Target, a ubiquitin Mut7-C domain-containing protein from candidate division NC10: MTEGLEPIRVTLRIPRSFGGYHRTTDERITVEALPGATVADLIRQAGLPEFEFGIAVVDGHRELLSYRPTDGETIDLLPIISGG

Starting minibinder, 71 residues: PNYRFTERSIDEILRRLRRAGYPQVAYRREETGAVNFFIMIAPGRILPVRIDPSASLEEAARIIFREIRNQ

Computed backbone of the complex, before any changes:
Amino acid sequence: MTEGLEPIRVTLRIPRSFGGYHRTTDERITVEALPGATVADLIRQAGLPEFEFGIAVVDGHRELLSYRPTDGETIDLLPIISGG
Amino acid sequence: PNYRFTERSIDEILRRLRRAGYPQVAYRREETGAVNFFIMIAPGRILPVRIDPSASLEEAARIIFREIRNQ
């Protein structure tokens, strides 16, 4: 079946505390993508260093980067937490 | 501040890019009002284009598509 033709628009938010150092505001990147794109796909489309992120947070719930957002969602990106 | 390059302008740029074969685009508005577009022009190739907040829609479109052509 033909996939949906209308793009989705998703906001990636990188909290100002990301990486342990200070920004004045959160970073917000709006991504327009094909329906069915995963968070990992959106990170790559935005030109972000994919290896720095391990968890997406959507409405307070943790999701894997394989999560497929719907149009209009804001996805908080959190770092990969290393066990050492 | 009332930027000439509005959110409506951004929406139209995204629509034109989609029609031209570039449906995978990200953007961010700086605190200065400038808008940074990140356009996937080929697999793994992101073209960044910065648009001044004083740009009209048509000025921005001309800049963006010229940058694409120069690739």
């Amino acid at each position: 079946m033909t996939e949906g033709l209308e793009p989705i628009r998703v906001t990636l938010r990188i909290p100002r505390s990301f990486g342990g150092y200070h920004r004045t505001t959160d970073e917000r990147i709006t991504v327009e993508a094909l329906p069915g794109a995963t968070v990992a796909d959106l990170i790559r489309q935005a030109g972000l260093p994919e290896f720095e992120f391990g968890i997406a947070v959507v409405d307070g719930h943790r999701e894997l980067l394989s999560y497929r957002p719907t149009d209009g969602e804001t996805i908080d990106l959190l770092p990969i937490i290393s066990g050492g | 501040p009332n930027y000439r390059f509005t959110e409506r302008s951004i929406d139209e740029i995204l629509r034109r890019l989609r029609r031209a074969g570039y449906p995978q685009v990200a953007y961010r508005r700086e605190e200065t009002g400038a808008v940074n577009f990140f356009i996937m022009i080929a697999p793994g190739r992101i073209l960044p284009v910065r648009i001044d907040p004083s740009a009209s829609l048509e000025e921005a479109a001309r800049i963006i598509f010229r940058e694409i052509r120069n690739q």

The site centres on the target strand from Glu27 to Ala33, flanked by Pro7, Arg9, the loop residues Thr24 and Thr25, and a helix carrying Gln45 and Ala46. The binder's first strand pairs with it through backbone hydrogen bonds, from binder Val25 to target Glu32 and from binder Tyr27 to target Thr30.

All structures and outcomes here are computed, and none is confirmed by experiment. Each mutant is made from the template, the best binder so far, and compared with it.

## Mutant 1: D11S

Which direction does affinity for the target move with D11S?

Prediction: Downward. Asp11, in the binder's first helix, forms a salt bridge with target Arg9. The mutant has no reliably modelled pose, but serine is uncharged, so losing that attraction is the likely cost.

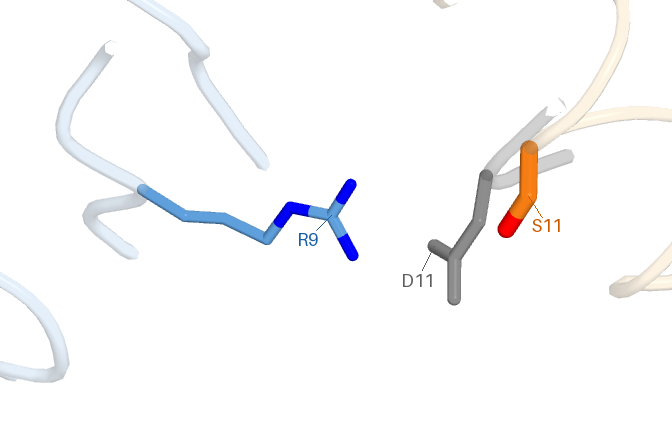
D11S beside target Arg9, with the old side chain gray, the new one orange and the target's residues blue. In every panel, a dashed line is a polar contact in that particular model; the text follows the consensus of the predictions, so the two can differ.

## Mutant 2: R18I+Y27Q

What's the binding outcome of R18I+Y27Q?

Prediction: A large reduction. Arg18, in the binder's first helix, rests against target Pro7 and forms a salt bridge with Glu32, while binder Tyr27 lies against target Thr30. Isoleucine drops the charge and glutamine offers less nonpolar surface. The new pose is uncertain, and either mutation could be responsible.

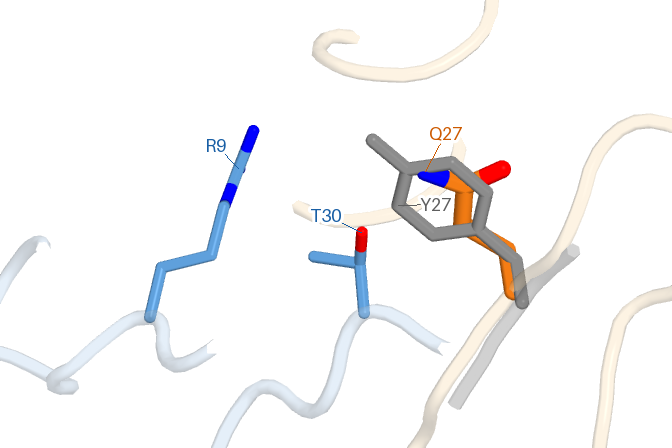
Y27Q overlaid on the template's pose, with target Arg9 and Thr30.

## Mutant 3: Q24A+E31K

What is the net effect on binding when the template takes on Q24A+E31K?

Prediction: A large net loss. Gln24, on the binder's first strand, touches target Gln45, and the binder's loop residue Glu31 hydrogen-bonds to target Thr24 and Thr25. Shortening one side chain and reversing the other's charge may disturb both ends of the pairing, though no dependable pose shows this.

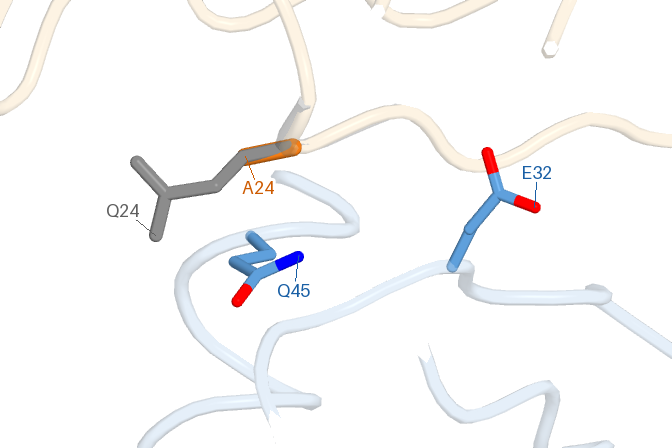
Q24A placed on the template's pose, near target Glu32 and Gln45.

## Mutant 4: R18H+M40I

Does R18H+M40I do anything to binding at all?

Prediction: Yes, it weakens it greatly. Histidine is shorter than arginine and mostly neutral, so it probably cannot keep the bridge to target Glu32. Met40, on the binder's second strand, only grazes target Gln45, but its replacement may also matter. The mutant's placement is unresolved.

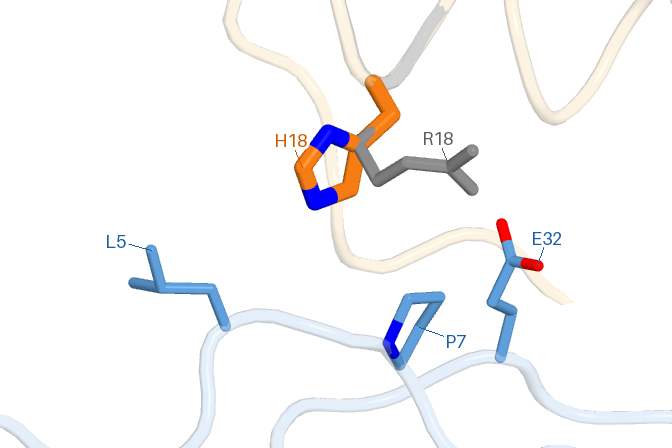
R18H overlaid on the template's pose, with target Leu5, Pro7 and Glu32.

## Mutant 5: R28A

Which way does affinity move with R28A?

Prediction: Downward. Arg28, on the binder's first strand, forms a salt bridge with target Glu27. No clear pose emerges, but alanine has neither the reach nor the charge for that pairing, which plausibly explains the drop.

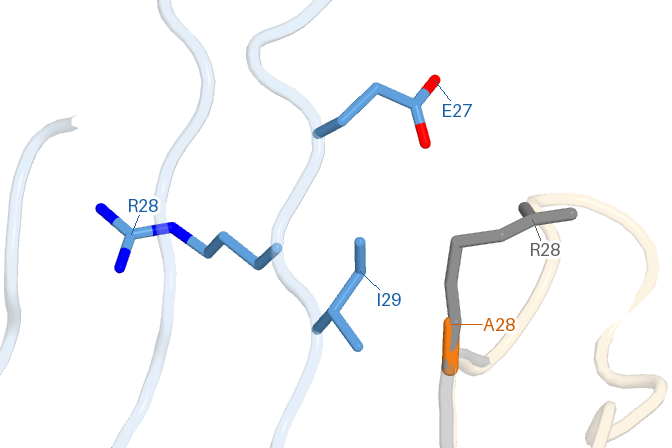
R28A set on the template's pose, facing target Glu27, Arg28 and Ile29.

## Mutant 6: R28Y+I68L

What's the outcome for binding with R28Y+I68L?

Prediction: A reduction. Tyrosine keeps bulk at binder position 28 but, like alanine, offers target Glu27 no positive charge. Ile68, in the binder's second helix, has no consistent target contact. The lost bridge is the likelier cause, although the pose is uncertain and neither mutation is tested alone.

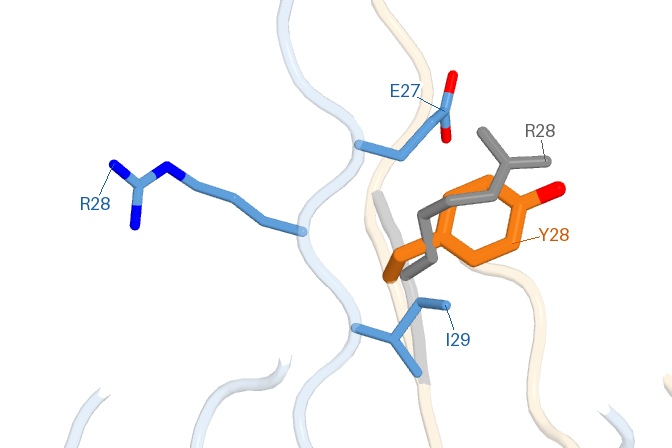
R28Y set on the template's pose, facing target Glu27, Arg28 and Ile29.

## Mutant 7: L14Y

What is the net effect of L14Y on binding?

Prediction: A large net loss. Leu14, in the binder's first helix, sits against target Glu32, beside the paired strands. Tyrosine may be too bulky or too polar there; the mutant cannot be placed reliably.

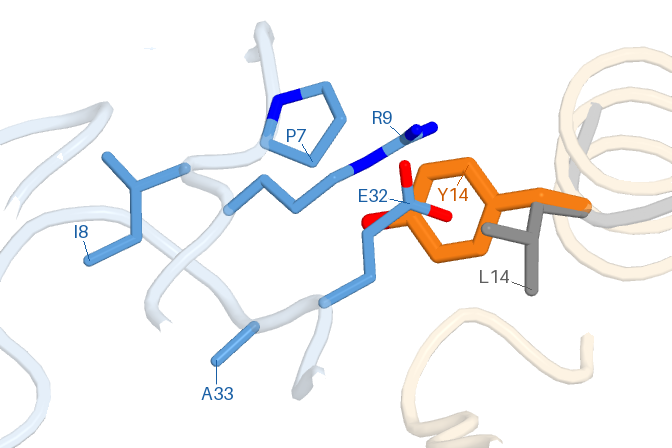
L14Y overlaid on the template's pose, near target Pro7, Arg9 and Glu32.

## Mutant 8: L14H

Does L14H make any difference to binding?

Prediction: Yes, it weakens it sharply. Histidine is smaller than tyrosine, yet it too leaves the pose unsettled. Together these mutants suggest that leucine's aliphatic shape fits against target Glu32 better than a flat ring with polar atoms.

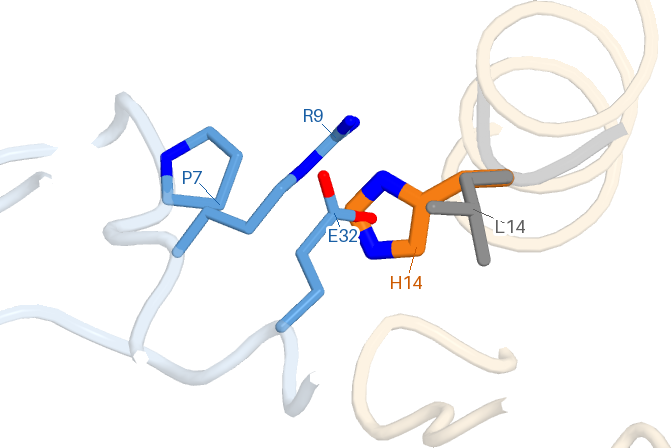
L14H overlaid on the template's pose, near target Pro7, Arg9 and Glu32.

## Mutant 9: Y27M

Which direction does affinity take with Y27M?

Prediction: Downward. The backbone hydrogen bond to target Thr30 does not itself require tyrosine, so the side chain's fit against that threonine probably matters. Flexible methionine may settle there less well, though there is no trustworthy pose to check.

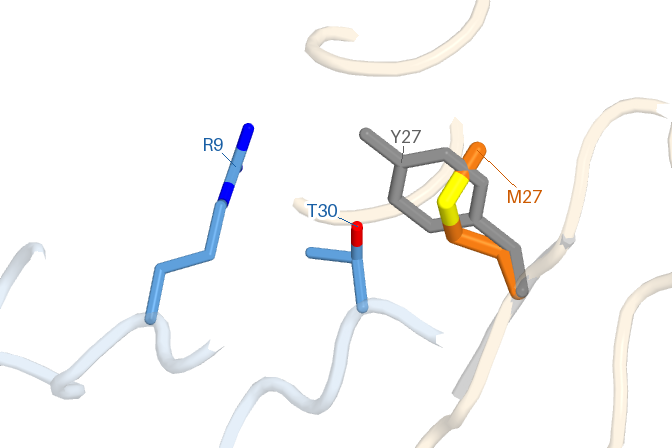
Y27M placed on the template's pose, with target Arg9 and Thr30.

## Mutant 10: Q24S

What's the binding outcome of Q24S?

Prediction: A reduction. Serine keeps binder position 24 polar but is probably too short to lean on target Gln45 as glutamine does. Its own contacts remain uncertain.

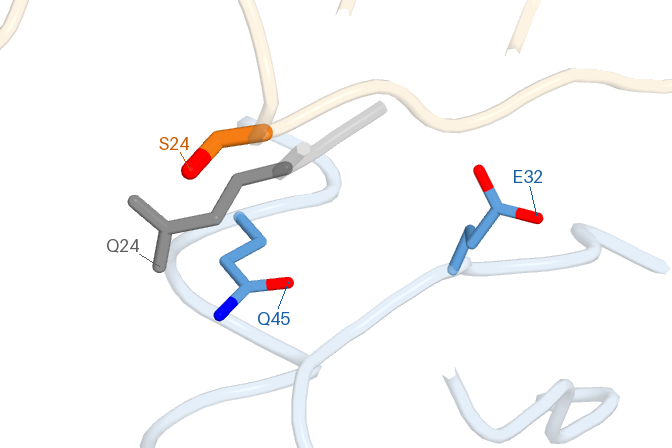
Q24S with target Glu32 and Gln45.

## Mutant 11: Q24T

What is the net effect on binding when the template receives Q24T?

Prediction: A large net loss. Threonine generally suits strands, but like serine it lacks glutamine's reach toward target Gln45. With the pose undetermined, contacts do not explain why it costs more than serine.

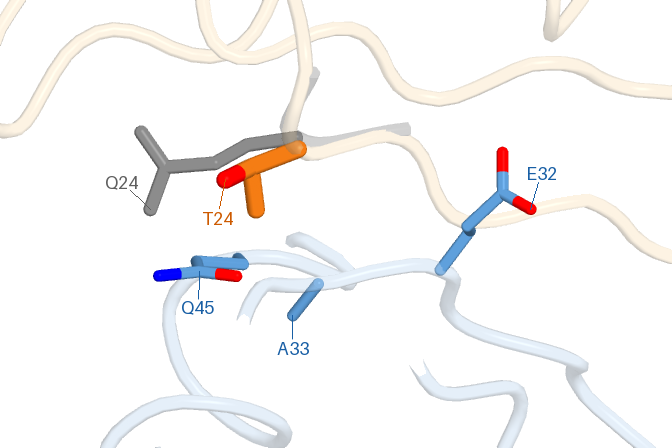
Q24T with target Glu32, Ala33 and Gln45.

## Mutant 12: F38N

Does F38N do anything to binding at all?

Prediction: Yes, it strengthens it greatly. Phe38, on the binder's second strand, only brushes target Gln45 and Ala46. Asparagine makes a hydrogen bond to the backbone of Ala46, where the target helix gives way to a loop. Helix ends often expose unpaired backbone groups, which may be why a small amide suits this spot. This mutant becomes the template.

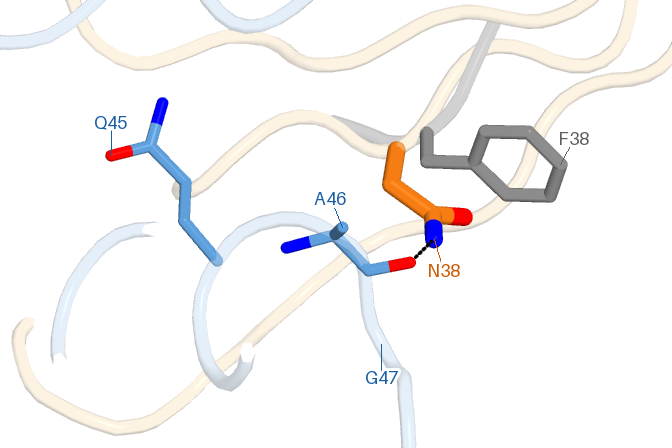
F38N with target Gln45, Ala46 and Gly47.

## Mutant 13: Y27L

Which way does affinity move with Y27L?

Prediction: Upward. Leucine keeps both the backbone hydrogen bond and the packing with target Thr30. Nearby, target Gln45 trades its contact with binder Gln24 for one with binder Ala26. A compact, branched side chain may fit Thr30 better than tyrosine or methionine, though the unchanged contacts at position 27 leave the reason open. Y27L is carried forward.

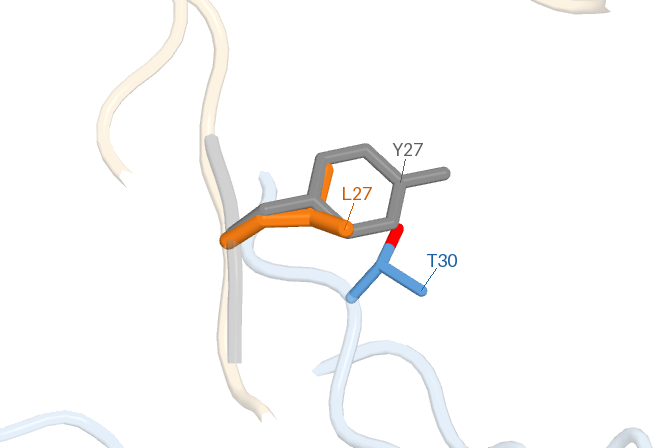
Y27L beside target Thr30.

## Mutant 14: D11Y

What's the binding outcome of D11Y?

Prediction: A large reduction. Tyrosine still reaches target Arg9, but packing replaces the salt bridge. As with serine, the missing negative charge is the likely problem: simply touching the arginine appears insufficient.

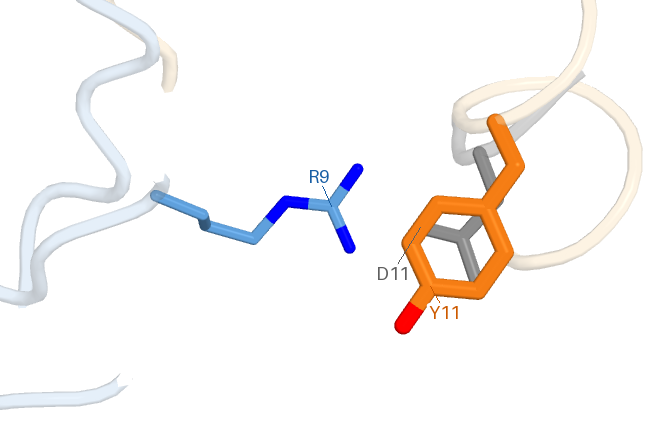
D11Y beside target Arg9.

## Mutant 15: Q24R

What is the net effect of Q24R on binding?

Prediction: A large net loss. In this template, binder Gln24 lies against target Leu34. Arginine has ample length, but its charge and size may sit poorly by that nonpolar side chain. No convincing pose is found.

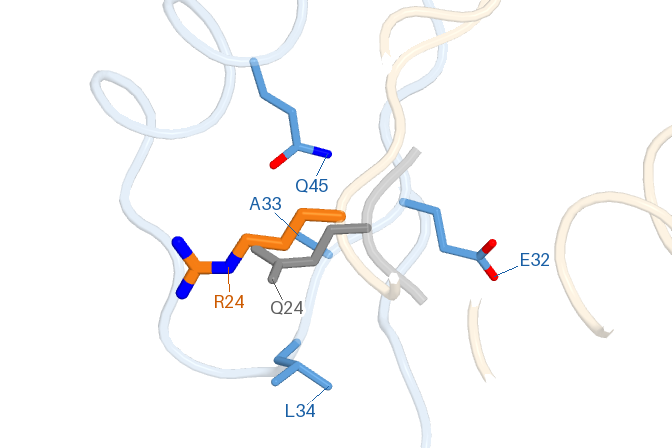
Q24R with target Glu32, Ala33, Leu34 and Gln45.

## Mutant 16: I46L+P53A

Does I46L+P53A change binding at all?

Prediction: Yes, it strengthens it. On the binder's third strand, Leu46 touches target Gln45 as isoleucine does, while binder Ala26 loses its contact with that residue. Binder position 53, in a loop, has no lasting target contact before or after. These contacts do not explain the gain, and neither mutation can be credited alone. Both join the template.

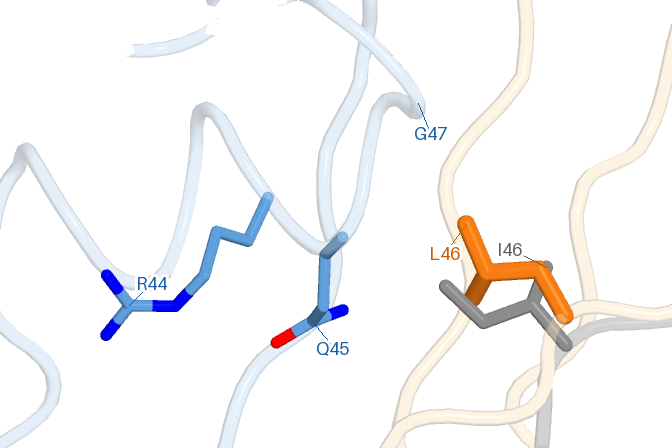
I46L with target Arg44, Gln45 and Gly47.

## Mutant 17: L27M+R28Q

Which direction does affinity move with L27M+R28Q?

Prediction: Downward. Binder Met27 keeps the backbone bond and packing with target Thr30. Binder Gln28 still touches target Ile29, but a hydrogen bond replaces arginine's salt bridge and packing with target Glu27. Both mutations may contribute, since methionine at 27 and uncharged residues at 28 also fare worse in earlier mutants.

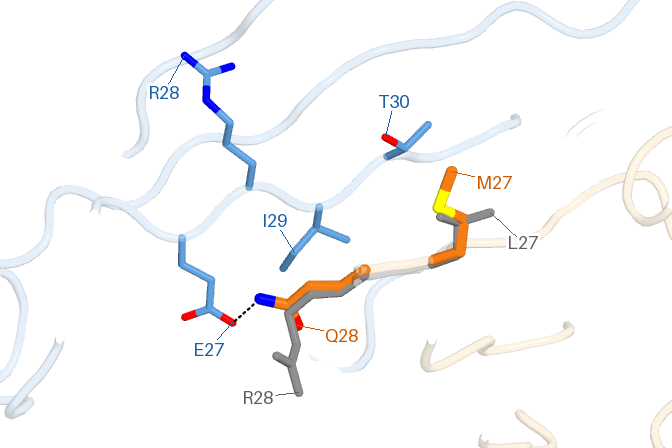
L27M+R28Q along target Glu27, Arg28, Ile29 and Thr30.

## Mutant 18: R18W+Q24I

What's the outcome for binding with R18W+Q24I?

Prediction: A large reduction. Tryptophan cannot reproduce the salt bridge from binder Arg18 to target Glu32, and isoleucine replaces a glutamine that now touches target Leu34 and Gln45. Either change could hurt, and the mutant's position on the target is unclear.

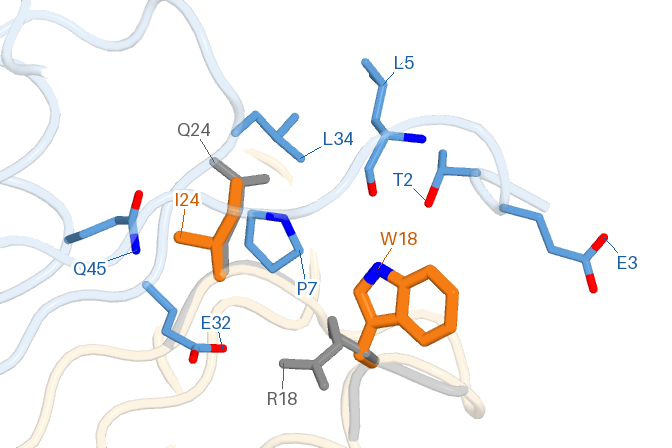
R18W+Q24I overlaid on the template's pose, near target Pro7, Glu32, Leu34 and Gln45.

## Mutant 19: Q24N+A26I

What is the net effect on binding when the template takes on Q24N+A26I?

Prediction: A large net loss. Asparagine keeps the amide at binder position 24 but shortens its reach. Ala26, on the same strand, nestles against target Val31 and Ala46, where isoleucine may crowd the pairing. The pose is unreliable, and the two effects cannot be separated.

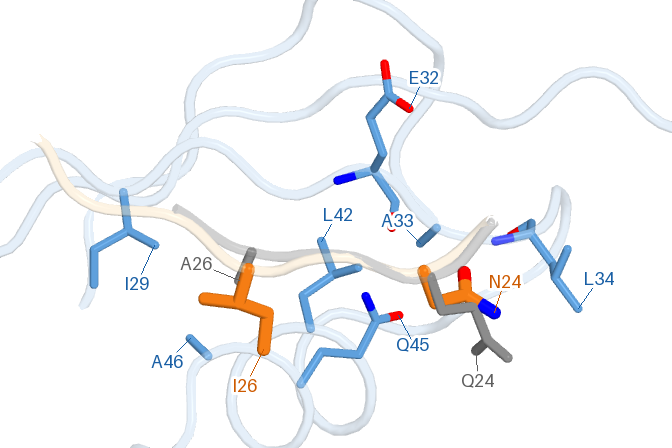
Q24N+A26I overlaid on the template's pose, near target Ile29, Leu34, Gln45 and Ala46.

## What the target asks of a binder

The best design is mutant 16, which carries Y27L+F38N+I46L+P53A. It has a confidently modelled interface and is predicted to bind far better than the start.

Its sequence: PNYRFTERSIDEILRRLRRAGYPQVALRREETGAVNFNIMIAPGRLLPVRIDASASLEEAARIIFREIRNQ

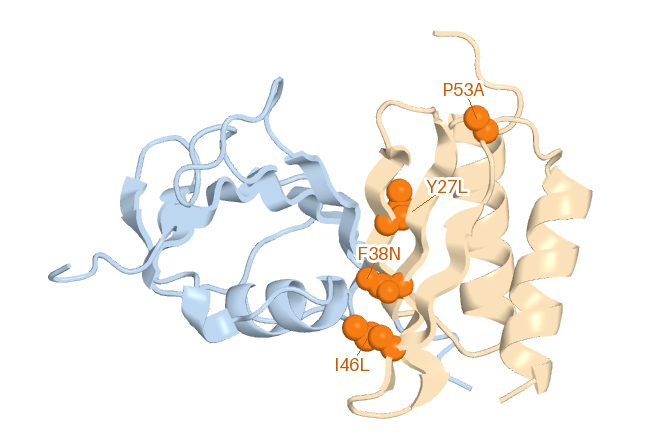
The final complex, with the target pale blue, the binder pale orange and side chains that differ from the start as orange spheres.

The predictions favor a binder strand whose backbone, at positions 25 and 27, pairs with target Glu32 and Thr30. Along it they prefer glutamine at 24 against target Leu34 and Gln45, leucine at 27 against Thr30, and probably a small residue at 26. Beside the strand, they favor leucine at 14 against target Glu32 and asparagine at 38, whose introduction adds a bond to the target's Ala46 backbone and gives the largest predicted gain. Binder Leu46 and Ala53 are supported only as a pair.

Complementary charges surround this core: binder Asp11 meets target Arg9, binder Arg18 meets target Glu32, and binder Arg28 meets target Glu27. Binder Glu31 adds a hydrogen bond to target Thr24. The case for Arg18 and Glu31 is less direct, since both change only in double mutants.

The predictions disfavor removing those charges, placing tyrosine or histidine at 14 or methionine at 27, and exchanging Gln24 for a shorter or positively charged side chain.